Engineer: The target is an EfeO-type cupredoxin-like domain-containing protein from an Actinomycetota bacterium, possibly just one domain of it: MFFVATRATLNISSTAFDKSRIVIARNGVLTIRNADRKPYVLTIGATPLTVRAKSSASLRLPQKGTFSIVCAKWPSLVATVVVK

The site is a patch of strands and neighbouring loops, and the starting design is a helical minibinder of 93 residues: ASEEEQVLARLNLRLMRRLEALGDEEVADRIAEAFRRAWQTGPSPRGIFRRFRREVRRALRELGKEGYAPEVERIFREAEEELKRARRRRAAS

Folding the sequences together gives this model.
Amino acid sequence: MFFVATRATLNISSTAFDKSRIVIARNGVLTIRNADRKPYVLTIGATPLTVRAKSSASLRLPQKGTFSIVCAKWPSLVATVVVK
Amino acid sequence: ASEEEQVLARLNLRLMRRLEALGDEEVADRIAEAFRRAWQTGPSPRGIFRRFRREVRRALRELGKEGYAPEVERIFREAEEELKRARRRRAAS
């Protein structure tokens, strides 16, 4: 792999992510942007992340691997992040 | 998320991890999209499972990766048994 982003963005609208799989470098920063009028509590691997309505939140991903991004309350919010 | 939905999420993650280990980004992308679409359109956890399996089979065929099929189908069969158990537990509660 020659190019791996150190920053990546995953957008939420209509209770859905805009991508199903996102790739980021180890120690990269994943930003979740929430265009919806309700908040979401996501789990990224084992780490929770709350994204308020009409707001953004970020998480640094320190470990290589493949991790789920899920929301317990809203199962339609599902994606995979690959940390290289 | 229900137990059934958790089974589906683990199934997808298991497939993604296997494909990442194989280094096959194109198949991994196709399968991730298949899961997202199946989740959005499936009428029930079992419906999501069946749609997902169908789309993965199509992806392997279209991408010329039918050599992965034995392991992928084994993963689906194991997940199907987990799904059946989760459904029975929900029905009993």

Analyst: The binder's first helix lies against target strand residues including Thr66, Thr80 and Val82, while its second meets target Ser20, Arg21, Pro75, Val78 and Lys84. All structures and binding outcomes here are computed predictions, with no laboratory measurement behind them.

Engineer: Suppose the binder carries E5W, E25D, A32D and R36M. Does it become a poorer binder?

Analyst: Yes, it is predicted to be poorer. In the parent sequence, the best design so far, Glu5 rests on target Pro75, Glu25 pairs with target Lys84, Ala32 lies against target Ser20 and Arg21, and Arg36 hydrogen-bonds to the backbone of target Phe17. The candidate cannot be placed reliably, so its contacts are unknown.

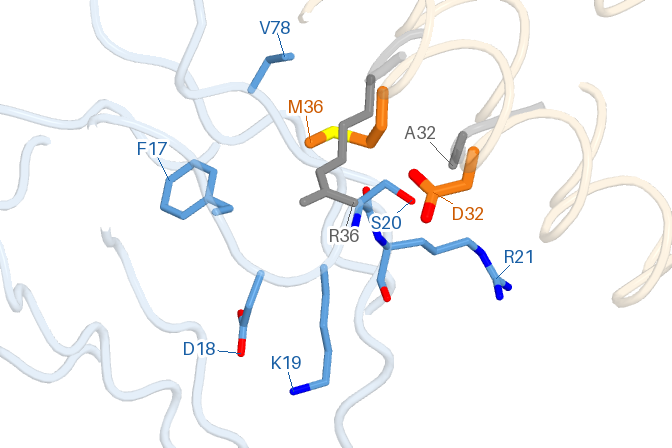
R36M and A32D are overlaid on the parent's pose near target Phe17, Ser20 and Arg21, with old side chains gray, new ones orange and target residues blue. Only one of the repeated predictions is pictured each time, with dashes for its possible hydrogen bonds; the description keeps to bonds found in a majority of the models.

Engineer: What happens to binding with E25D alone?

Analyst: Predicted binding decreases. Aspartate keeps the charge at this second-helix position but is one carbon shorter, so it may struggle to reach target Lys84 in this sequence. With no dependable pose, that remains an inference.

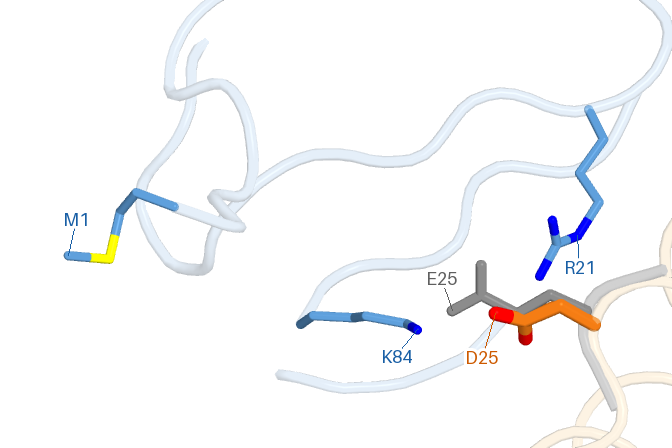
E25D is shown with target Arg21 and Lys84.

Engineer: Is the target bound less tightly after F35N?

Analyst: No, far more tightly in the prediction. Phe35, on the second helix, packs against target Val78, whereas the smaller, polar asparagine only grazes it. Removing the ring may let the helix settle better, though the contacts alone don't explain the gain. F35N joins the parent sequence.

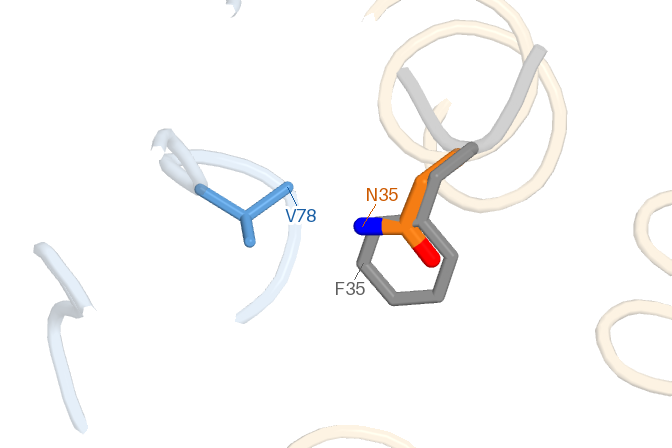
F35N is shown beside target Val78.

Engineer: Is the candidate with A1G, N12L and R36W worth pursuing for binding?

Analyst: No, it is expected to bind far worse, and its placement is uncertain. The binder's Ala1 and Asn12 only brush the target, but Arg36 bonds to the backbone of target Phe17 and lies against target Ser20. A rigid tryptophan may fit badly there, although that change is not isolated.

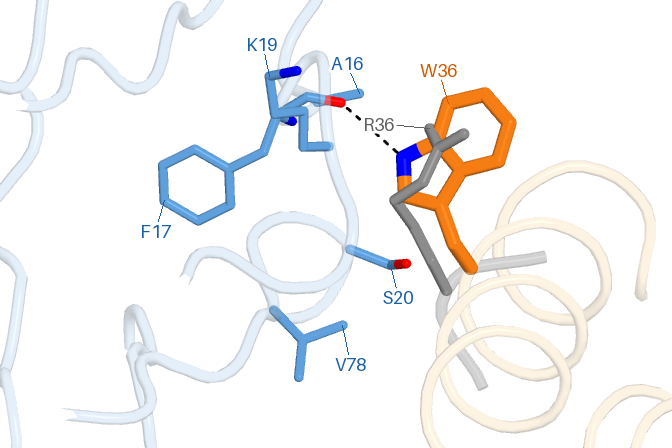
R36W is shown near target Phe17, Ser20 and Val78.

Engineer: Does the candidate with E5Q, R17D, R36A and Q40N lose affinity?

Analyst: Yes, much predicted affinity is lost, and no clear pose emerges. The binder's Arg17 and Arg36 donate hydrogen bonds to the backbone of target Thr66 and Phe17, respectively, which aspartate and alanine side chains cannot do. The other changes, beside target Pro75 and Ala16, are chemically milder, but the effects cannot be separated.

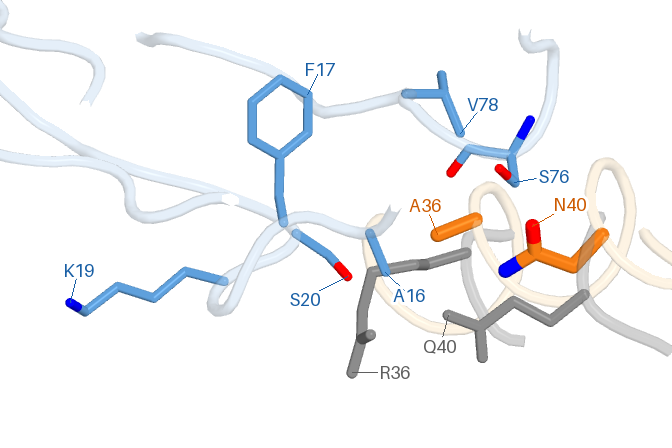
R36A and Q40N are shown with target Ala16, Phe17 and Ser20.

Engineer: Is the candidate with E5Y, N12E and E25Q predicted to be the better binder?

Analyst: No, it is predicted far worse, with no trustworthy placement. Judging from the parent sequence, E5Y adds bulk by target Pro75, N12E adds charge by target Thr80, and E25Q neutralizes the partner of target Lys84. Any of these could contribute.

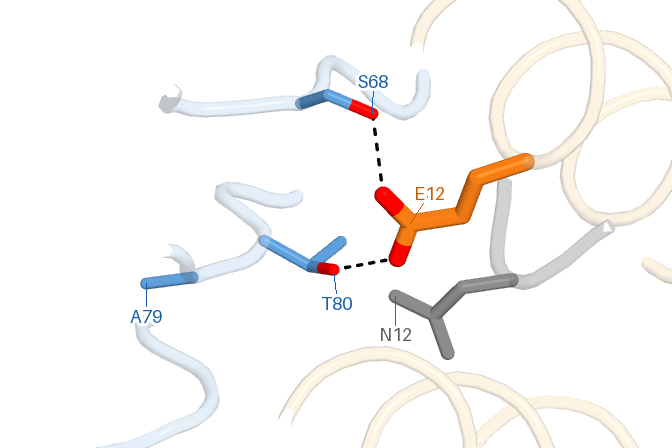
N12E is shown near target Ser68, Ala79 and Thr80.

Engineer: Suppose A9H, E25D, E66G and E81A are present. Is it a poorer binder?

Analyst: No, a better one as modelled, and all four changes carry forward. On the first helix, Ala9 has no lasting contact, but His9 reaches target Val70. Asp25 forms a salt bridge with target Arg21 in place of Lys84, while the binder's Glu20 picks up that lysine and its Asn12 hydrogen-bonds to target Thr80. Some packing on target Pro75, Ser68 and Thr66 is lost. Binder positions 66 and 81, on the fourth helix, stay off the interface. Since E25D alone hurts the starting design, its effect may depend on context or be outweighed here.

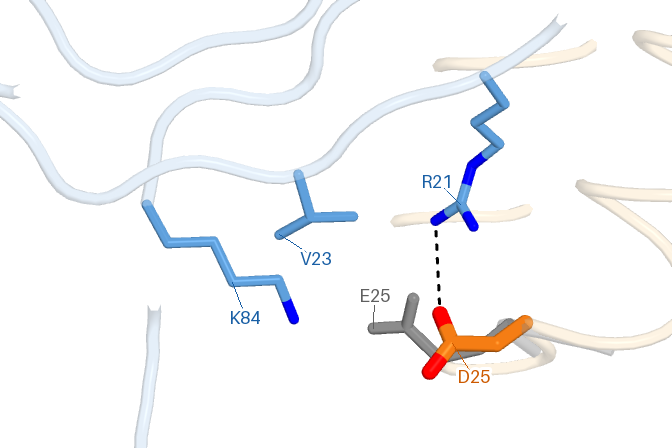
E25D is shown with target Arg21, Val23 and Lys84.

Engineer: What happens to binding with R17W, E20D, D25H and Q40L?

Analyst: Predicted binding falls sharply. Trp17 lacks arginine's bond to the backbone of target Thr66. The shorter Asp20 keeps target Arg21 but loses target Lys84 and Val82, His25 gives up the salt bridge to target Arg21, and Leu40 only skims target Ser76, where glutamine packs. The losses probably add up.

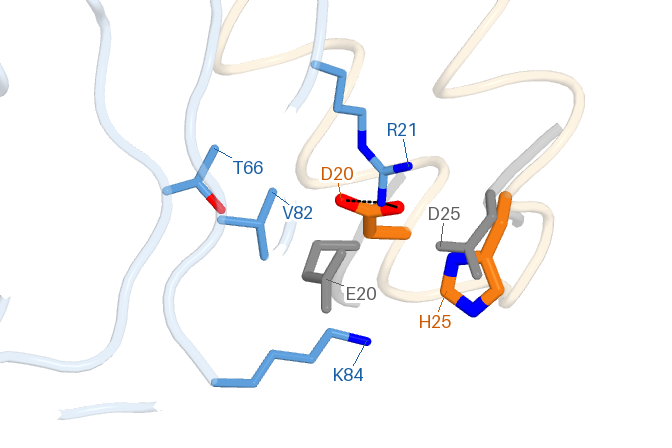
E20D and D25H are shown with target Arg21, Val82 and Lys84.

Engineer: Is the target bound less tightly after E20A, D29Q and Q40E?

Analyst: Yes, far less tightly by prediction, and the pose is unresolved. The binder's Glu20 and Asp29 both pair with target Arg21, and Glu20 also reaches target Lys84. Neutralizing them plausibly leaves this positive patch short of partners, while the new acid replaces a glutamine over by target Ser76.

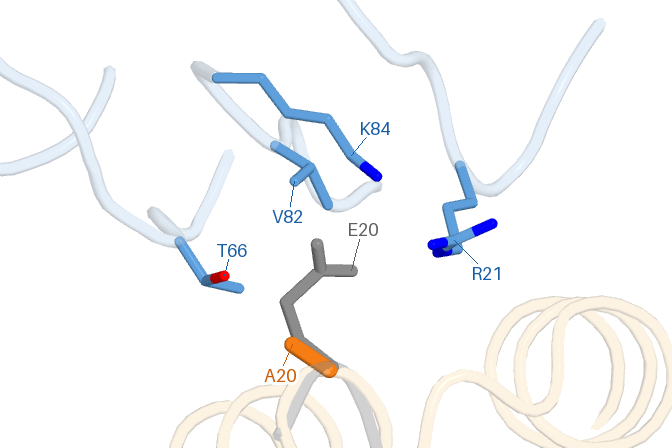
E20A is overlaid on the parent's pose near target Arg21, Val82 and Lys84.

Engineer: Is the candidate with E5N, R36A and R87E worth pursuing?

Analyst: Yes, it is predicted to bind better and becomes the parent sequence. Asn5 lightly meets target Pro75, where Glu5 no longer holds steady contact, and position 87 on the fourth helix stays clear of the target. Ala36 loses the bond to target Phe17 and only brushes target Ser20 and Val78, while the binder's Glu33 loses its hydrogen bonds to that serine. These contacts don't explain the gain, but they suggest Arg36 is dispensable here.

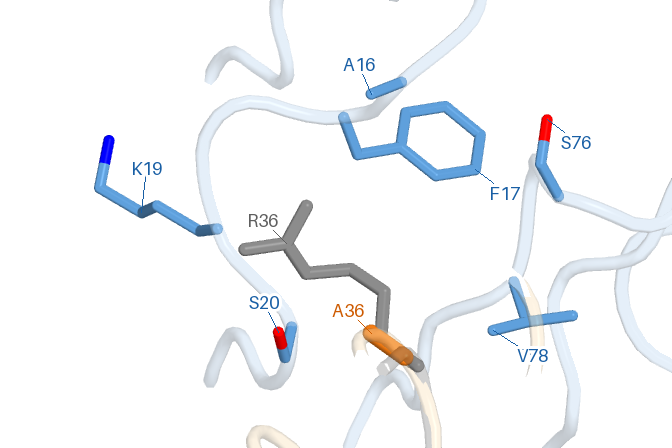
R36A is shown near target Phe17, Ser20 and Val78.

Engineer: Does the R17F candidate lose affinity?

Analyst: Yes, the computed loss is large. Arg17, on the first helix, packs against target Thr66 and bonds to its backbone, while phenylalanine finds no stable contact. Added packing by the binder's Leu13 and Met16 does not compensate, suggesting this spot needs a long hydrogen-bond donor.

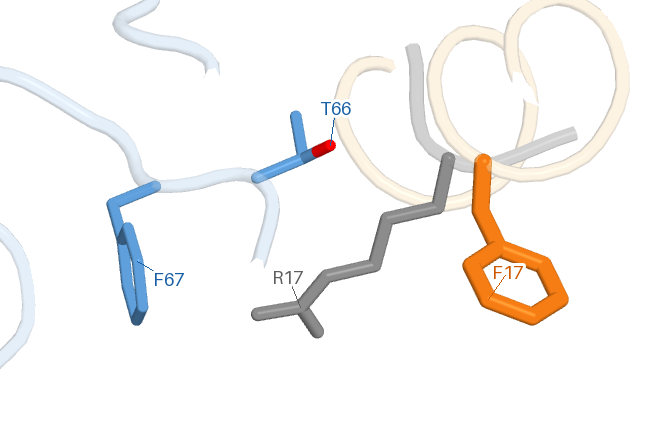
R17F is shown beside target Thr66 and Phe67.

Engineer: Is the candidate with H9I, E20I and A32T predicted to be the better binder?

Analyst: No, far worse, with no reliable predicted pose. Ile20 cannot make glutamate's salt bridges to target Arg21 and Lys84, and branched Thr32 may crowd target Ser20 and Arg21. The effect of Ile9, replacing the histidine on target Val70, cannot be told apart.

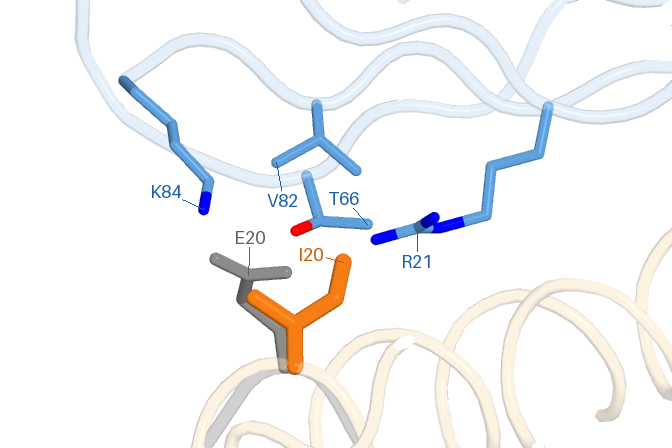
E20I is overlaid on the parent's pose near target Arg21, Val82 and Lys84.

Engineer: Suppose L13V, E33L and A36N are present. Is it a poorer binder?

Analyst: Yes, much poorer in the prediction. Leu13 spans target Thr66 and Phe67, but the shorter valine reaches only the threonine, against which the binder's Arg17 stops packing. Leu33, like glutamate, hardly meets target Ser20. Asn36 gains a bond to the backbone of target Val78, so disturbed first-helix packing may outweigh that addition.

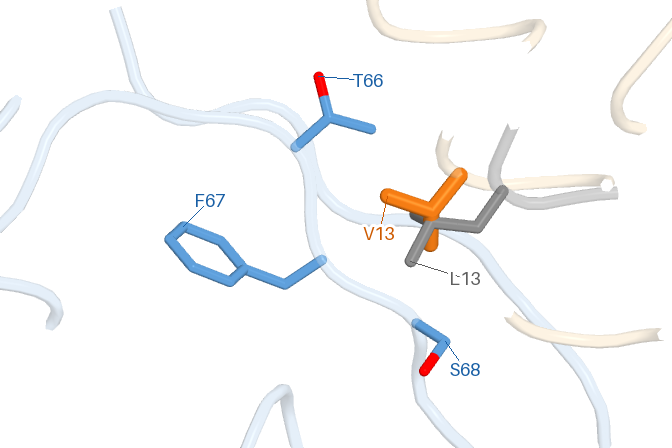
L13V is shown with target Thr66, Phe67 and Ser68.

Engineer: What happens to binding with E20A, D25E and Y68L?

Analyst: Modelled binding drops steeply, and the placement is doubtful. Ala20 cannot bridge target Arg21 and Lys84, which is a plausible cause. However, D25E also lengthens another partner of that arginine, and Y68L, off the interface on the fourth helix, could affect the binder's fold.

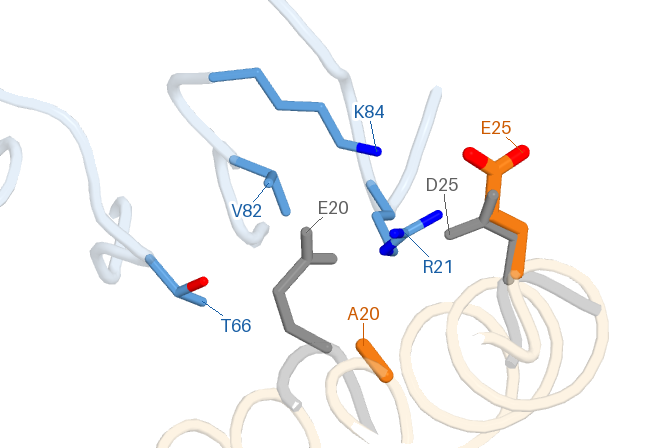
E20A and D25E are overlaid on the parent's pose near target Arg21 and Lys84.

Engineer: Is the target bound less tightly after A32Y?

Analyst: Yes, the predicted hold is far weaker. Tyrosine keeps alanine's contacts with target Ser20 and Arg21 and adds target Thr80. Yet the binder's Glu20 loses target Lys84, and its Ala28 comes off target Arg21. The large ring probably displaces its neighbours where a methyl group fits neatly.

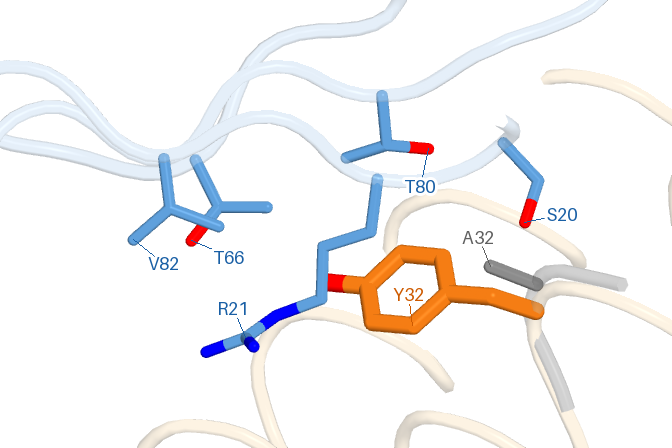
A32Y is shown among target Ser20, Arg21 and Thr80.

Engineer: Is H9V worth pursuing?

Analyst: Not for binding, which is predicted to be about the same, so His9 stays. Valine rests on target Val70 as histidine does, suggesting that simple packing serves here without histidine's polar ring.

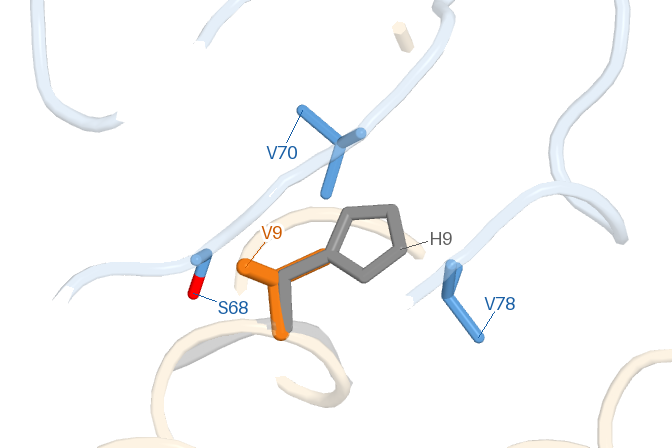
H9V is shown near target Ser68, Val70 and Val78.

Engineer: Does the M16Y candidate lose affinity?

Analyst: Yes, predicted affinity falls a long way. Met16, on the first helix, lies on target Thr80. Tyrosine instead hydrogen-bonds to target Arg21 and presses on it and on target Thr66 and Val82. The binder's Glu20 loses that arginine and valine, and its Arg17 loses packing on target Thr66, so the ring seems to take its neighbours' partners.

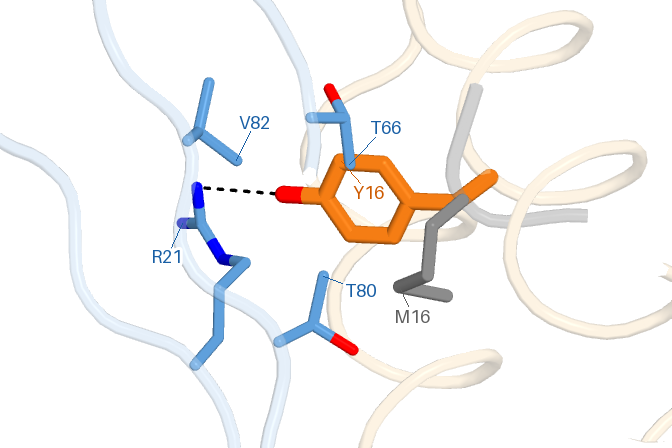
M16Y is shown with target Arg21, Thr66, Thr80 and Val82.

Engineer: Which design is best overall?

Analyst: The one carrying E5N, A9H, E25D, F35N, R36A, E66G, E81A and R87E, which has a confidently modelled interface and is predicted to bind far better than the start: ASEENQVLHRLNLRLMRRLEALGDDEVADRIAEANARAWQTGPSPRGIFRRFRREVRRALRELGKGGYAPEVERIFREAEAELKRAERRRAAS

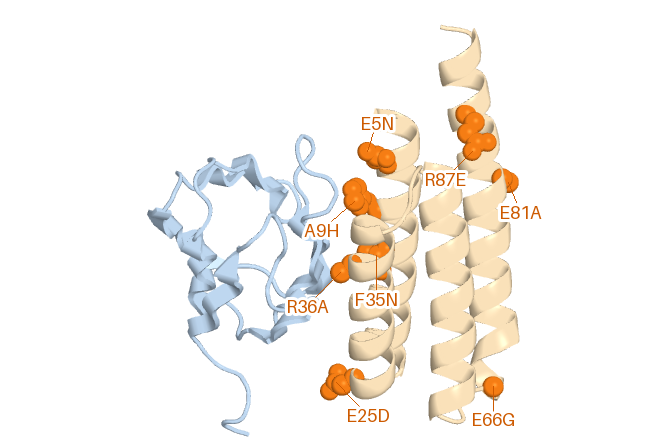
The final complex shows the target in pale blue and the binder in pale orange, with side chains that differ from the start as orange spheres.

Engineer: What does this target want from a binder?

Analyst: The predictions favor acids around its positive patch: binder Glu20, Asp25 and Asp29 all pair with target Arg21, and Glu20 also reaches target Lys84. Every candidate replacing Glu20 fares far worse, though always alongside other changes. Along the first helix, the best design uses Arg17 as a long donor to the backbone of target Thr66, Leu13 against target Thr66 and Phe67, and polar Asn12 and flexible Met16 at target Thr80. Histidine or valine at position 9 covers target Val70.

On the second helix, small Ala28 and Ala32 sit against target Arg21, Trp39 covers target Pro75 and Val78, and asparagine is strongly favored over phenylalanine at 35. The predictions argue against stripping away the acids that face target Arg21, and against aromatic rings at binder positions 16, 17 and 32, where new contacts come at the expense of existing ones.